The target was a tetratricopeptide repeat protein.

Target sequence: MKTDPNNDIVKLCAQGMNLEGEGKNEEALKLFQQAWNLATNAKEKFIAAHYVARQQKNVSDKLKWDETALNLALEINEDDIKGTYPSLYLNIGKCYEDLNDLDKAKKHYQLALSYTGFLSNDGYGEMIKSGIENGINRVTE

Starting nanobody, numbered sequentially along its chain: QLQLVESGGGLVQAGGSMRLSCAASRNIINYESGWHRQAPGKQRELVAKIYDGYPNYADSVKGRFTISRDNTKNTVYLQMNSLKVEDTAVYYCAARTWFLNLDYWGQGTQVTVSS

Modelled complex:
């Protein structure tokens, strides 16, 4: 997915991501929510929703935001957007697992697996593949 | 915003070892970080990168170089063993965000391998 480093939504999310790395999750969420409030198009809303979801402590709220991010990603007509689908479906699958809906969890993990061909061949891609495989194993047994 | 500063370069004999360090100005836990190099007259190429404990290496350095990261020191390391004259280059530290696709680069450190 192509991004503009000077875009205000991208800047807010980058600042919030740095705060996450410092353990300042409440401050990060404030910036992500500000990014969501300022977002004006599907791509900006998608980016903001993804980061808001990361900071939700209540699983039902996290699921709502993860589904919002997925629905926005599906509206974006860019070829490289499919590289985001494995993590989006993985996150939703984990939410359903935590809500004890194992049928929906398994379905979303399997959807995540079906898109792993779009992942980069690198450390991030390996982390996502591992998360998907572990998720499937947990809900199959 | 994110600043990367390389250190540890210099002159080394072929077959020797050297360790490069890259100090980041802030926490880099959410970045993929690593090393690229540029030899005289060549294009910059990936050497090694790491995210969340998952390293990736160029074929030319597999088994000789090891990348690691210390998140408590905001530092990325490249241990270079069995050095060859062909490893002579300016080595650049890089970090990138996956979801935002933002790239940050250091200014580089010279590594010279003499026969």
């Amino acid at each position: 997915m192509k991004t503009d480093p000077n875009n205000d939504i991208v800047k807010l999310c980058a600042q919030g991501m740095n705060l996450e790395g410092e353990g300042k999750n409440e401050e990060a969420l404030k910036l992500f929510q500000q990014a969501w409030n300022l977002a004006t198009n599907a791509k900006e809303k998608f980016i903001a929703a993804h980061y808001v979801a990361r900071q939700q402590k209540n699983v039902s709220d996290k699921l709502k935001w993860d589904e919002t991010a997925l629905n926005l990603a599906l509206e974006i007509n860019e070829d490289d957007i499919k590289g985001t689908y494995p993590s989006l479906y993985l996150n939703i699958g984990k939410c359903y697992e935590d809500l004890n809906d194992l049928d929906k969890a398994k379905k979303h993990y399997q959807l995540a697996l079906s898109y792993t061909g779009f992942l980069s061949n690198d450390g991030y891609g390996e982390m996502i593949k591992s998360g998907i495989e572990n998720g499937i194993n947990r809900v199959t047994e | 915003q994110l600043q990367l500063v390389e250190s540890g370069g210099g002159l080394v004999q072929a077959g020797g070892s050297m360790r490069l360090s890259c100090a980041a100005s802030r926490n880099i836990i959410n970045y993929e970080s690593g090393w690229h190099r540029q030899a005289p007259g060549k294009q910059r190429e990936l050497v090694a990168k790491i995210y969340d404990g998952y390293p990736n290496y160029a074929d030319s350095v597999k088994g000789r170089f090891t990348i690691s990261r210390d998140n408590t020191k905001n530092t990325v390391y490249l241990q270079m063993n069995s050095l060859k004259v062909e490893d002579t280059a300016v080595y650049y530290c890089a970090a990138r965000t996956w979801f935002l696709n933002l790239d940050y680069w250091g200014q580089g450190t010279q590594v010279t391998v003499s026969s």

All structures and binding outcomes described here were computed, and none was measured.

## Mutant 1: Glu32Val

The binder bearing Glu32Val was predicted to engage the target about as tightly as the starting design, which therefore remained the template for further substitutions. Glu32, in CDR1, sat near the like charge of target Asp122. Valine replaced this with a nonpolar contact, but binder Lys49 lost its salt bridge to the same aspartate, so gain and loss may have cancelled.

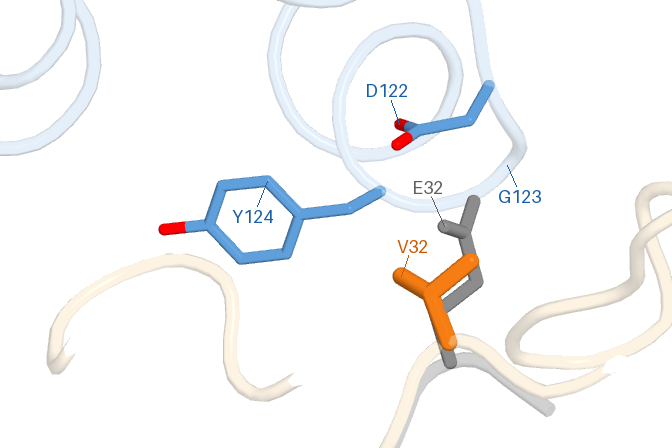
Glu32Val, with the old side chain in gray, the new one in orange, and target Asp122, Gly123 and Tyr124 in blue. The close-ups each come from a single predicted structure, whose polar contacts are dashed; the description keeps to bonds found in a majority of the models.

## Mutant 2: Tyr31Leu

After Tyr31Leu, the computed affinity was about the same, and the template was kept. Tyr31, in CDR1, lay against target Met17 and hydrogen-bonded to Asn18, whereas leucine only grazed Met17. Binder Asn30 also lost its hold on Met17, but Arg26 and Asn27 formed new hydrogen bonds to the target that may have compensated.

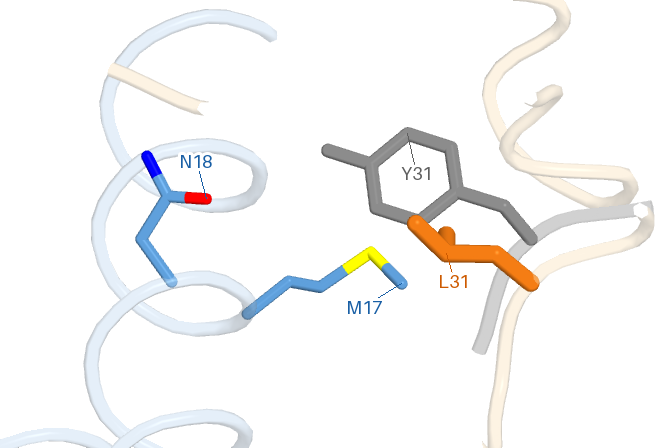
Tyr31Leu beside target Met17 and Asn18.

## Mutant 3: Tyr31Phe+Tyr51Arg

In the computational screen, Tyr31Phe+Tyr51Arg was predicted to weaken binding greatly. Phenylalanine removed the hydroxyl of Tyr31, while arginine put a charge where binder Tyr51, in CDR2, had rested on target Gly123, Tyr124 and Met127. The mutant could not be placed reliably on the target, so its contacts offered no explanation.

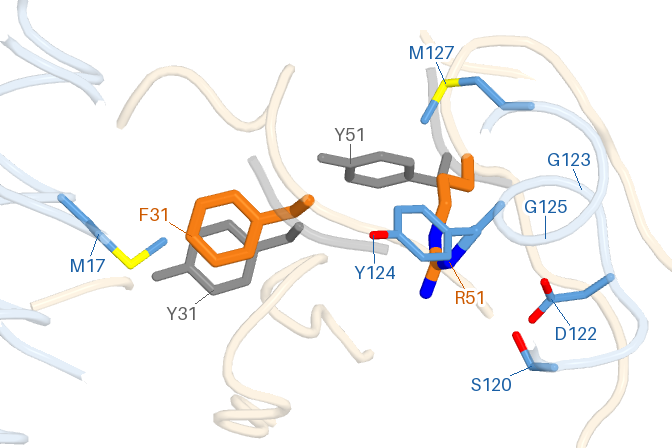
Tyr31Phe+Tyr51Arg with target residues including Met17, Gly123, Tyr124 and Met127.

## Mutant 4: Asn101Gly

With Asn101Gly, the binder was expected to bind more tightly, and this mutant became the template. Both residues at this CDR3 position merely brushed target Met1 and Thr3. Elsewhere, binder Tyr54 gained a hydrogen bond to target Ser130, and binder Phe99 lost contact with target Tyr51. The local contacts did not explain the gain, although glycine's backbone freedom may have eased the loop.

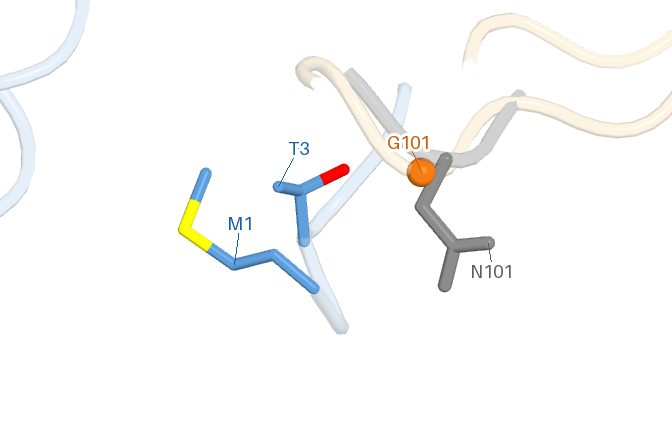
Asn101Gly near target Met1 and Thr3.

## Mutant 5: Ile29Leu+Asn56Arg

The binder bearing Ile29Leu+Asn56Arg was predicted to engage the target far less tightly than the template. In CDR1, leucine gave up the contact that Ile29 had made with target Gly21. In CDR2, arginine still hydrogen-bonded to target Asn121 and touched Asp122, and it added a salt bridge to Glu126. A new charge pair was thus no guarantee of improvement, though either substitution could have caused the loss.

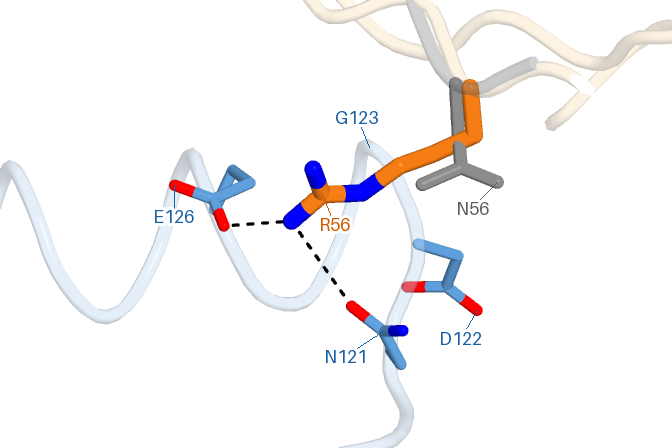
Asn56Arg with target Asn121, Asp122, Gly123 and Glu126.

## Mutant 6: Asn30Pro

After Asn30Pro, the modelled affinity was lower. Asn30, in CDR1, had hydrogen-bonded to the backbone of target Met17. Proline touched both Met17 and Gly21 on that helix but could not donate a hydrogen bond. The missing bond, or the ring's restriction of the loop, probably outweighed the added contact.

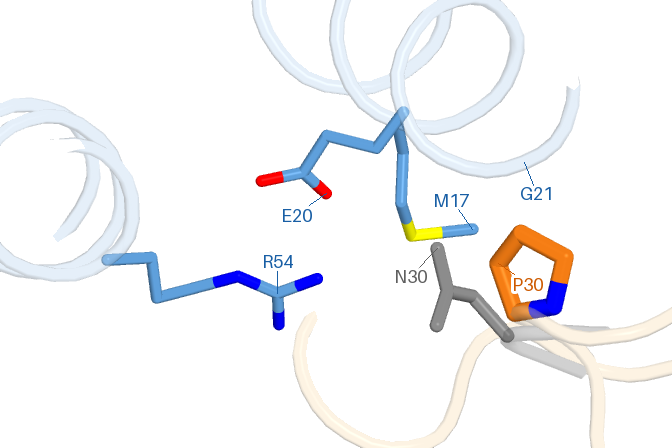
Asn30Pro with target Met17, Glu20, Gly21 and Arg54.

## Mutant 7: Trp98Pro

Trp98Pro was predicted to strengthen binding greatly, and it joined Asn101Gly in the template. Trp98, in CDR3, had hydrogen-bonded to target Ser120 and Asp122 and leaned on Tyr124. Proline kept only the Tyr124 contact, yet binder Phe99 regained target Tyr51, and binder Leu100 added a backbone-to-backbone hydrogen bond with target Thr3. Proline may have held the loop in a shape that seated these neighbours better.

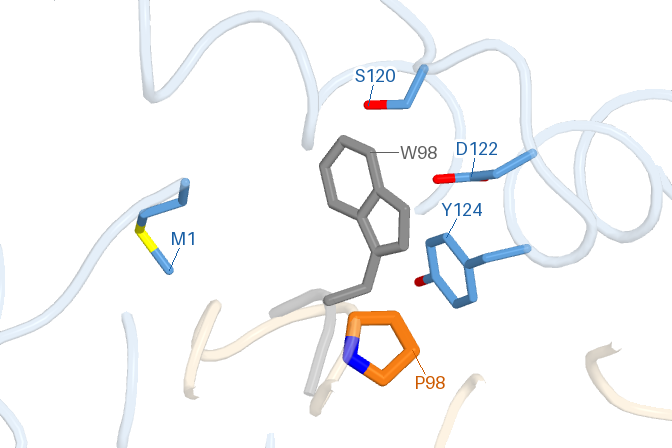
Trp98Pro with target Met1, Ser120, Asp122 and Tyr124.

## Mutant 8: Glu32Pro+Tyr54Met

With Glu32Pro+Tyr54Met, the binder was expected to bind much less tightly. In this template, Glu32 hydrogen-bonded to the backbone of target Gly123 and Tyr124, whereas proline offered only a nonpolar contact with Tyr124. In CDR2, methionine still covered target Gly123, Glu126 and Met127 but lost the tyrosine's hydrogen bond to Ser130. A new salt bridge from binder Arg96 to target Asp122 apparently did not make up the difference.

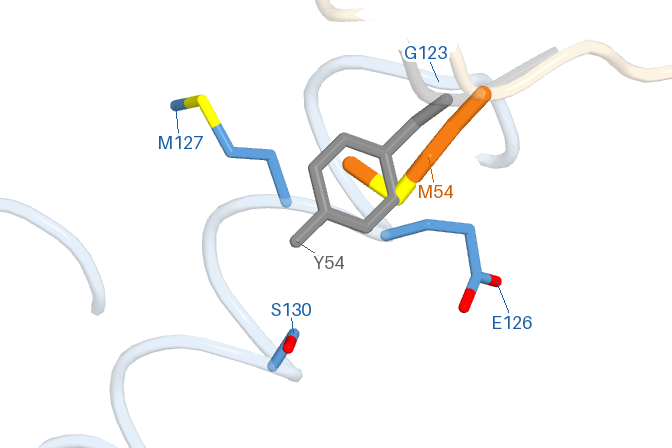
Tyr54Met with target Gly123, Glu126, Met127 and Ser130.

## Mutant 9: Tyr31Ala+Tyr51Leu

The binder bearing Tyr31Ala+Tyr51Leu was predicted to hold the target far more weakly than the template did. Alanine lost the contacts with target Met17 and Asn18, and leucine reached target Tyr124 but no longer Gly123 or Met127. Binder Arg26 also came away from target Asn18. Shrinking both aromatic residues thinned two separate patches, and the share of each in the loss remained unknown.

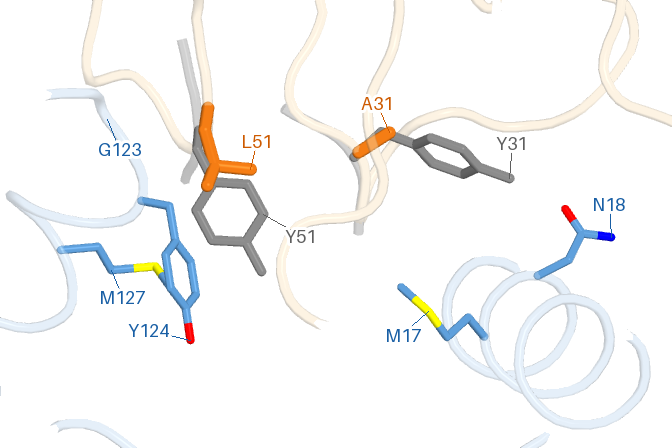
Tyr31Ala+Tyr51Leu with target Met17, Asn18, Gly123, Tyr124 and Met127.

## Mutant 10: Tyr54Lys+Phe99Tyr

After Tyr54Lys+Phe99Tyr, the computed affinity was much lower. Lysine only skimmed target Gly123, abandoning the helix face that Tyr54 had covered. Phe99, in CDR3, had nestled among target Met1, Phe46, Ile47, His50, Tyr51 and Thr84, and tyrosine kept only Phe46, His50 and Thr84. A hydroxyl may suit this largely nonpolar pocket poorly, but it was not tested alone.

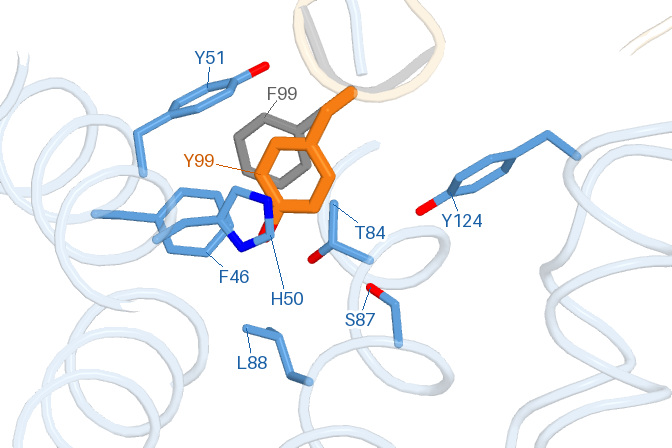
Phe99Tyr with target residues including Phe46, His50, Tyr51 and Thr84.

## Mutant 11: Tyr31Asn

In the screen, Tyr31Asn was predicted to weaken binding sharply. Asparagine made no lasting contact where tyrosine had engaged target Met17 and Asn18. Since leucine had been tolerated in the starting design without the hydrogen bond, nonpolar bulk may have mattered more here than a polar group.

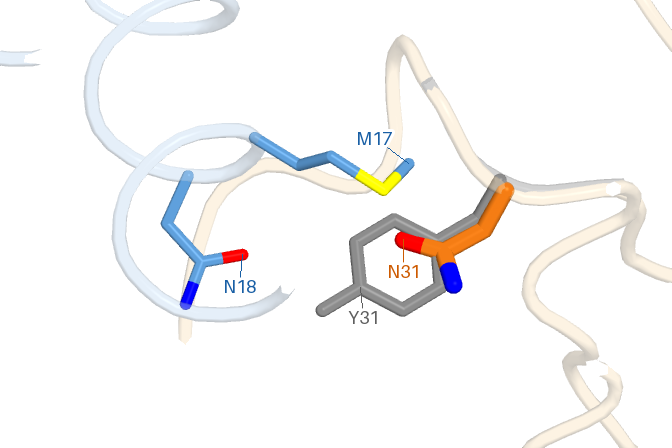
Tyr31Asn beside target Met17 and Asn18.

## Mutant 12: Glu32Val+Tyr54Arg

With Glu32Val+Tyr54Arg, the binder was expected to bind more tightly, and both substitutions entered the template. Valine touched target Asp122 without a like charge, while arginine lay along target Gly123, Glu126 and Met127 and gave up Ser130. Binder Arg26 gained a salt bridge to target Glu22, and binder Lys49 and Asn56 gained hydrogen bonds to the target backbone, although Lys49 lost its salt bridge.

Making the binder less negative plausibly suited this acidic patch. Glu32Val alone had made little difference in the starting design, so the gain could have come from arginine, the pairing or the newer template.

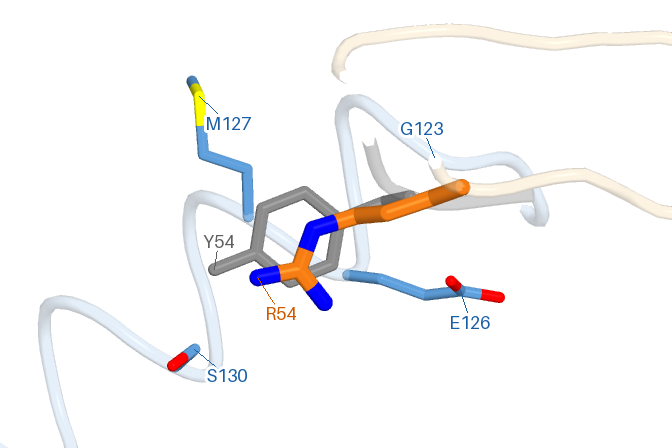
Tyr54Arg with target Gly123, Glu126, Met127 and Ser130.

## Mutant 13: Thr97Leu+Leu100Tyr

The binder bearing Thr97Leu+Leu100Tyr was predicted to engage the target far less tightly than the template. In CDR3, Leu97 kept threonine's contact with target Met17 and added Ala14. Tyr100 retained target Ile47 and Tyr51 and reached Val10, but lost Cys13, Ala14 and the backbone hydrogen bonds to Thr3. Binder Tyr31 and Phe99 also shed contacts, suggesting that the larger side chains crowded the site.

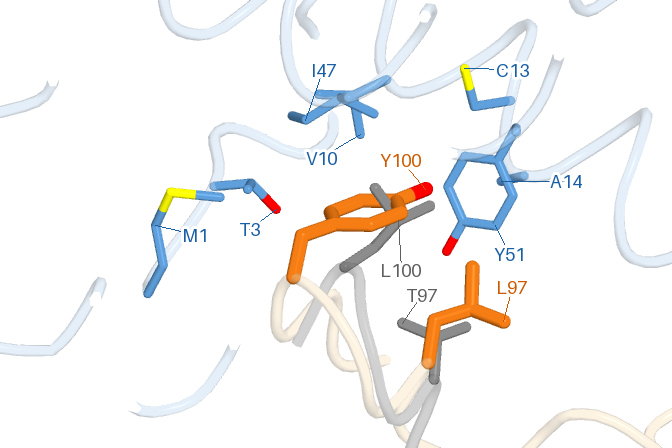
Thr97Leu+Leu100Tyr with target residues including Thr3, Val10, Ala14, Ile47 and Tyr51.

## Mutant 14: Tyr51Ser

After Tyr51Ser, the modelled affinity fell steeply. Serine kept none of the ring's contacts with target Gly123, Tyr124 and Met127, and binder Asn56 lost its hold on target Asp122 and Gly123. This single substitution suggested that the patch needed a broad side chain, consistent with the earlier double mutants that replaced binder Tyr51.

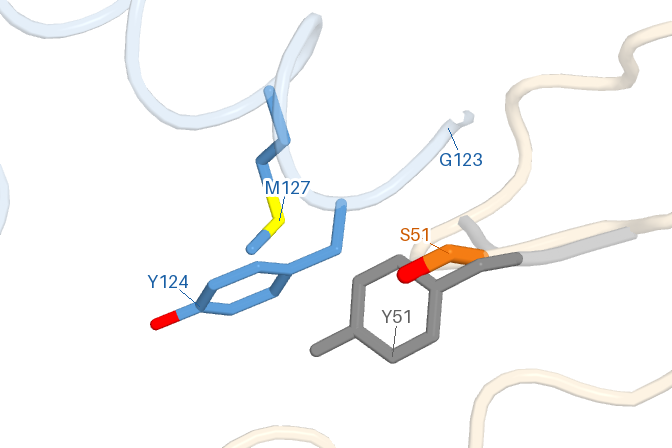
Tyr51Ser with target Gly123, Tyr124 and Met127.

## Mutant 15: Asp52Trp+Arg54Leu

Asp52Trp+Arg54Leu was predicted to weaken binding. Asp52, in CDR2, had only glanced off target Met127, and tryptophan found no stable contact despite its size. Leucine kept target Gly123 and Met127 but lost Glu126. Removing a positive charge near that glutamate may have contributed, though the substitutions were not tested separately.

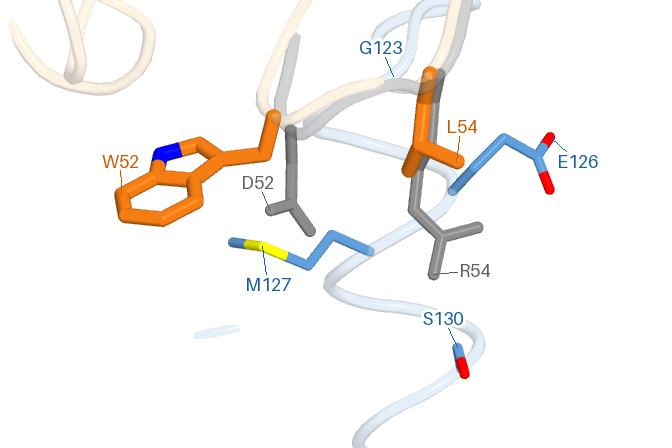
Asp52Trp+Arg54Leu with target Gly123, Glu126, Met127 and Ser130.

## Mutant 16: Leu102Asn

With Leu102Asn, the binder was expected to bind far less tightly. Leu102, in CDR3, had rested against target Pro5 and Val10. No dependable model of the mutant complex emerged, so its contacts were unknown, but a polar amide was probably a poor match for that nonpolar surface.

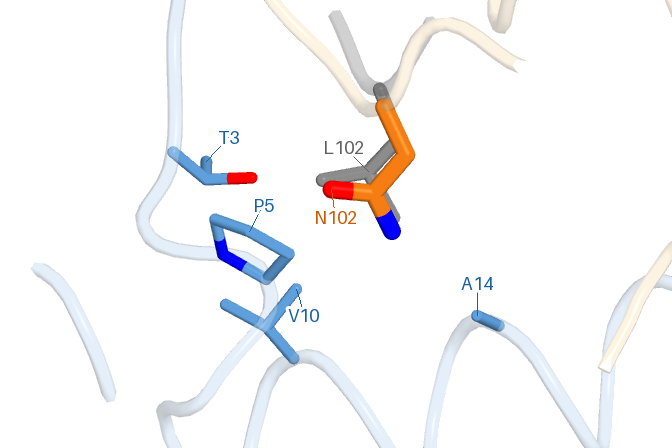
Leu102Asn laid onto the template's pose, with target Thr3, Pro5, Val10 and Ala14.

## What the predictions favored

The best design was mutant 12, which carried Glu32Val+Tyr54Arg+Trp98Pro+Asn101Gly and was predicted to bind far more tightly than the starting nanobody.

Its sequence: QLQLVESGGGLVQAGGSMRLSCAASRNIINYVSGWHRQAPGKQRELVAKIYDGRPNYADSVKGRFTISRDNTKNTVYLQMNSLKVEDTAVYYCAARTPFLGLDYWGQGTQVTVSS

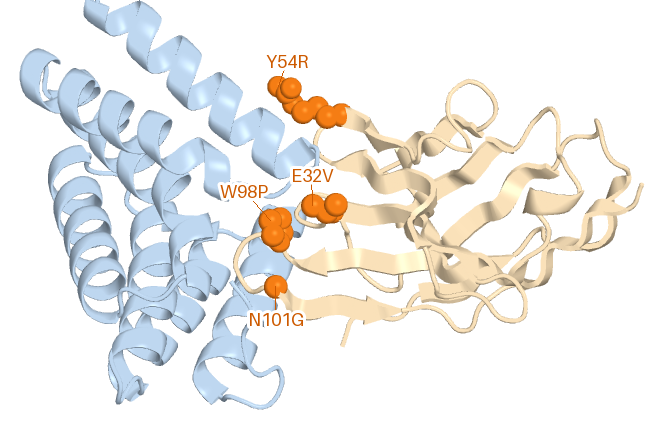
The whole final complex, with the target in pale blue, the binder in pale orange and the side chains that differ from the start as orange spheres.

The predictions favored a hydrophobic CDR3, with Phe99 in the pocket around target Phe46, Ile47 and His50, Leu100 against target Cys13 and Ala14 with its backbone bonded to Thr3, and Leu102 on target Pro5 and Val10. Pro98 and Gly101 each improved predicted binding, probably through loop shape.

In CDR1, they favored a bulky residue at position 31, tyrosine or possibly leucine, and Asn30 over proline beside target Met17. In CDR2, they favored aromatic Tyr51 across target Gly123, Tyr124 and Met127. Near target Asp122 and Glu126, the preferred pairing was neutral Val32 with positive Arg54.

They argued against small polar residues at binder positions 31, 51 and 102. On the weaker evidence of double mutants, they also argued against a hydroxyl at position 99 and extra bulk at positions 97 and 100.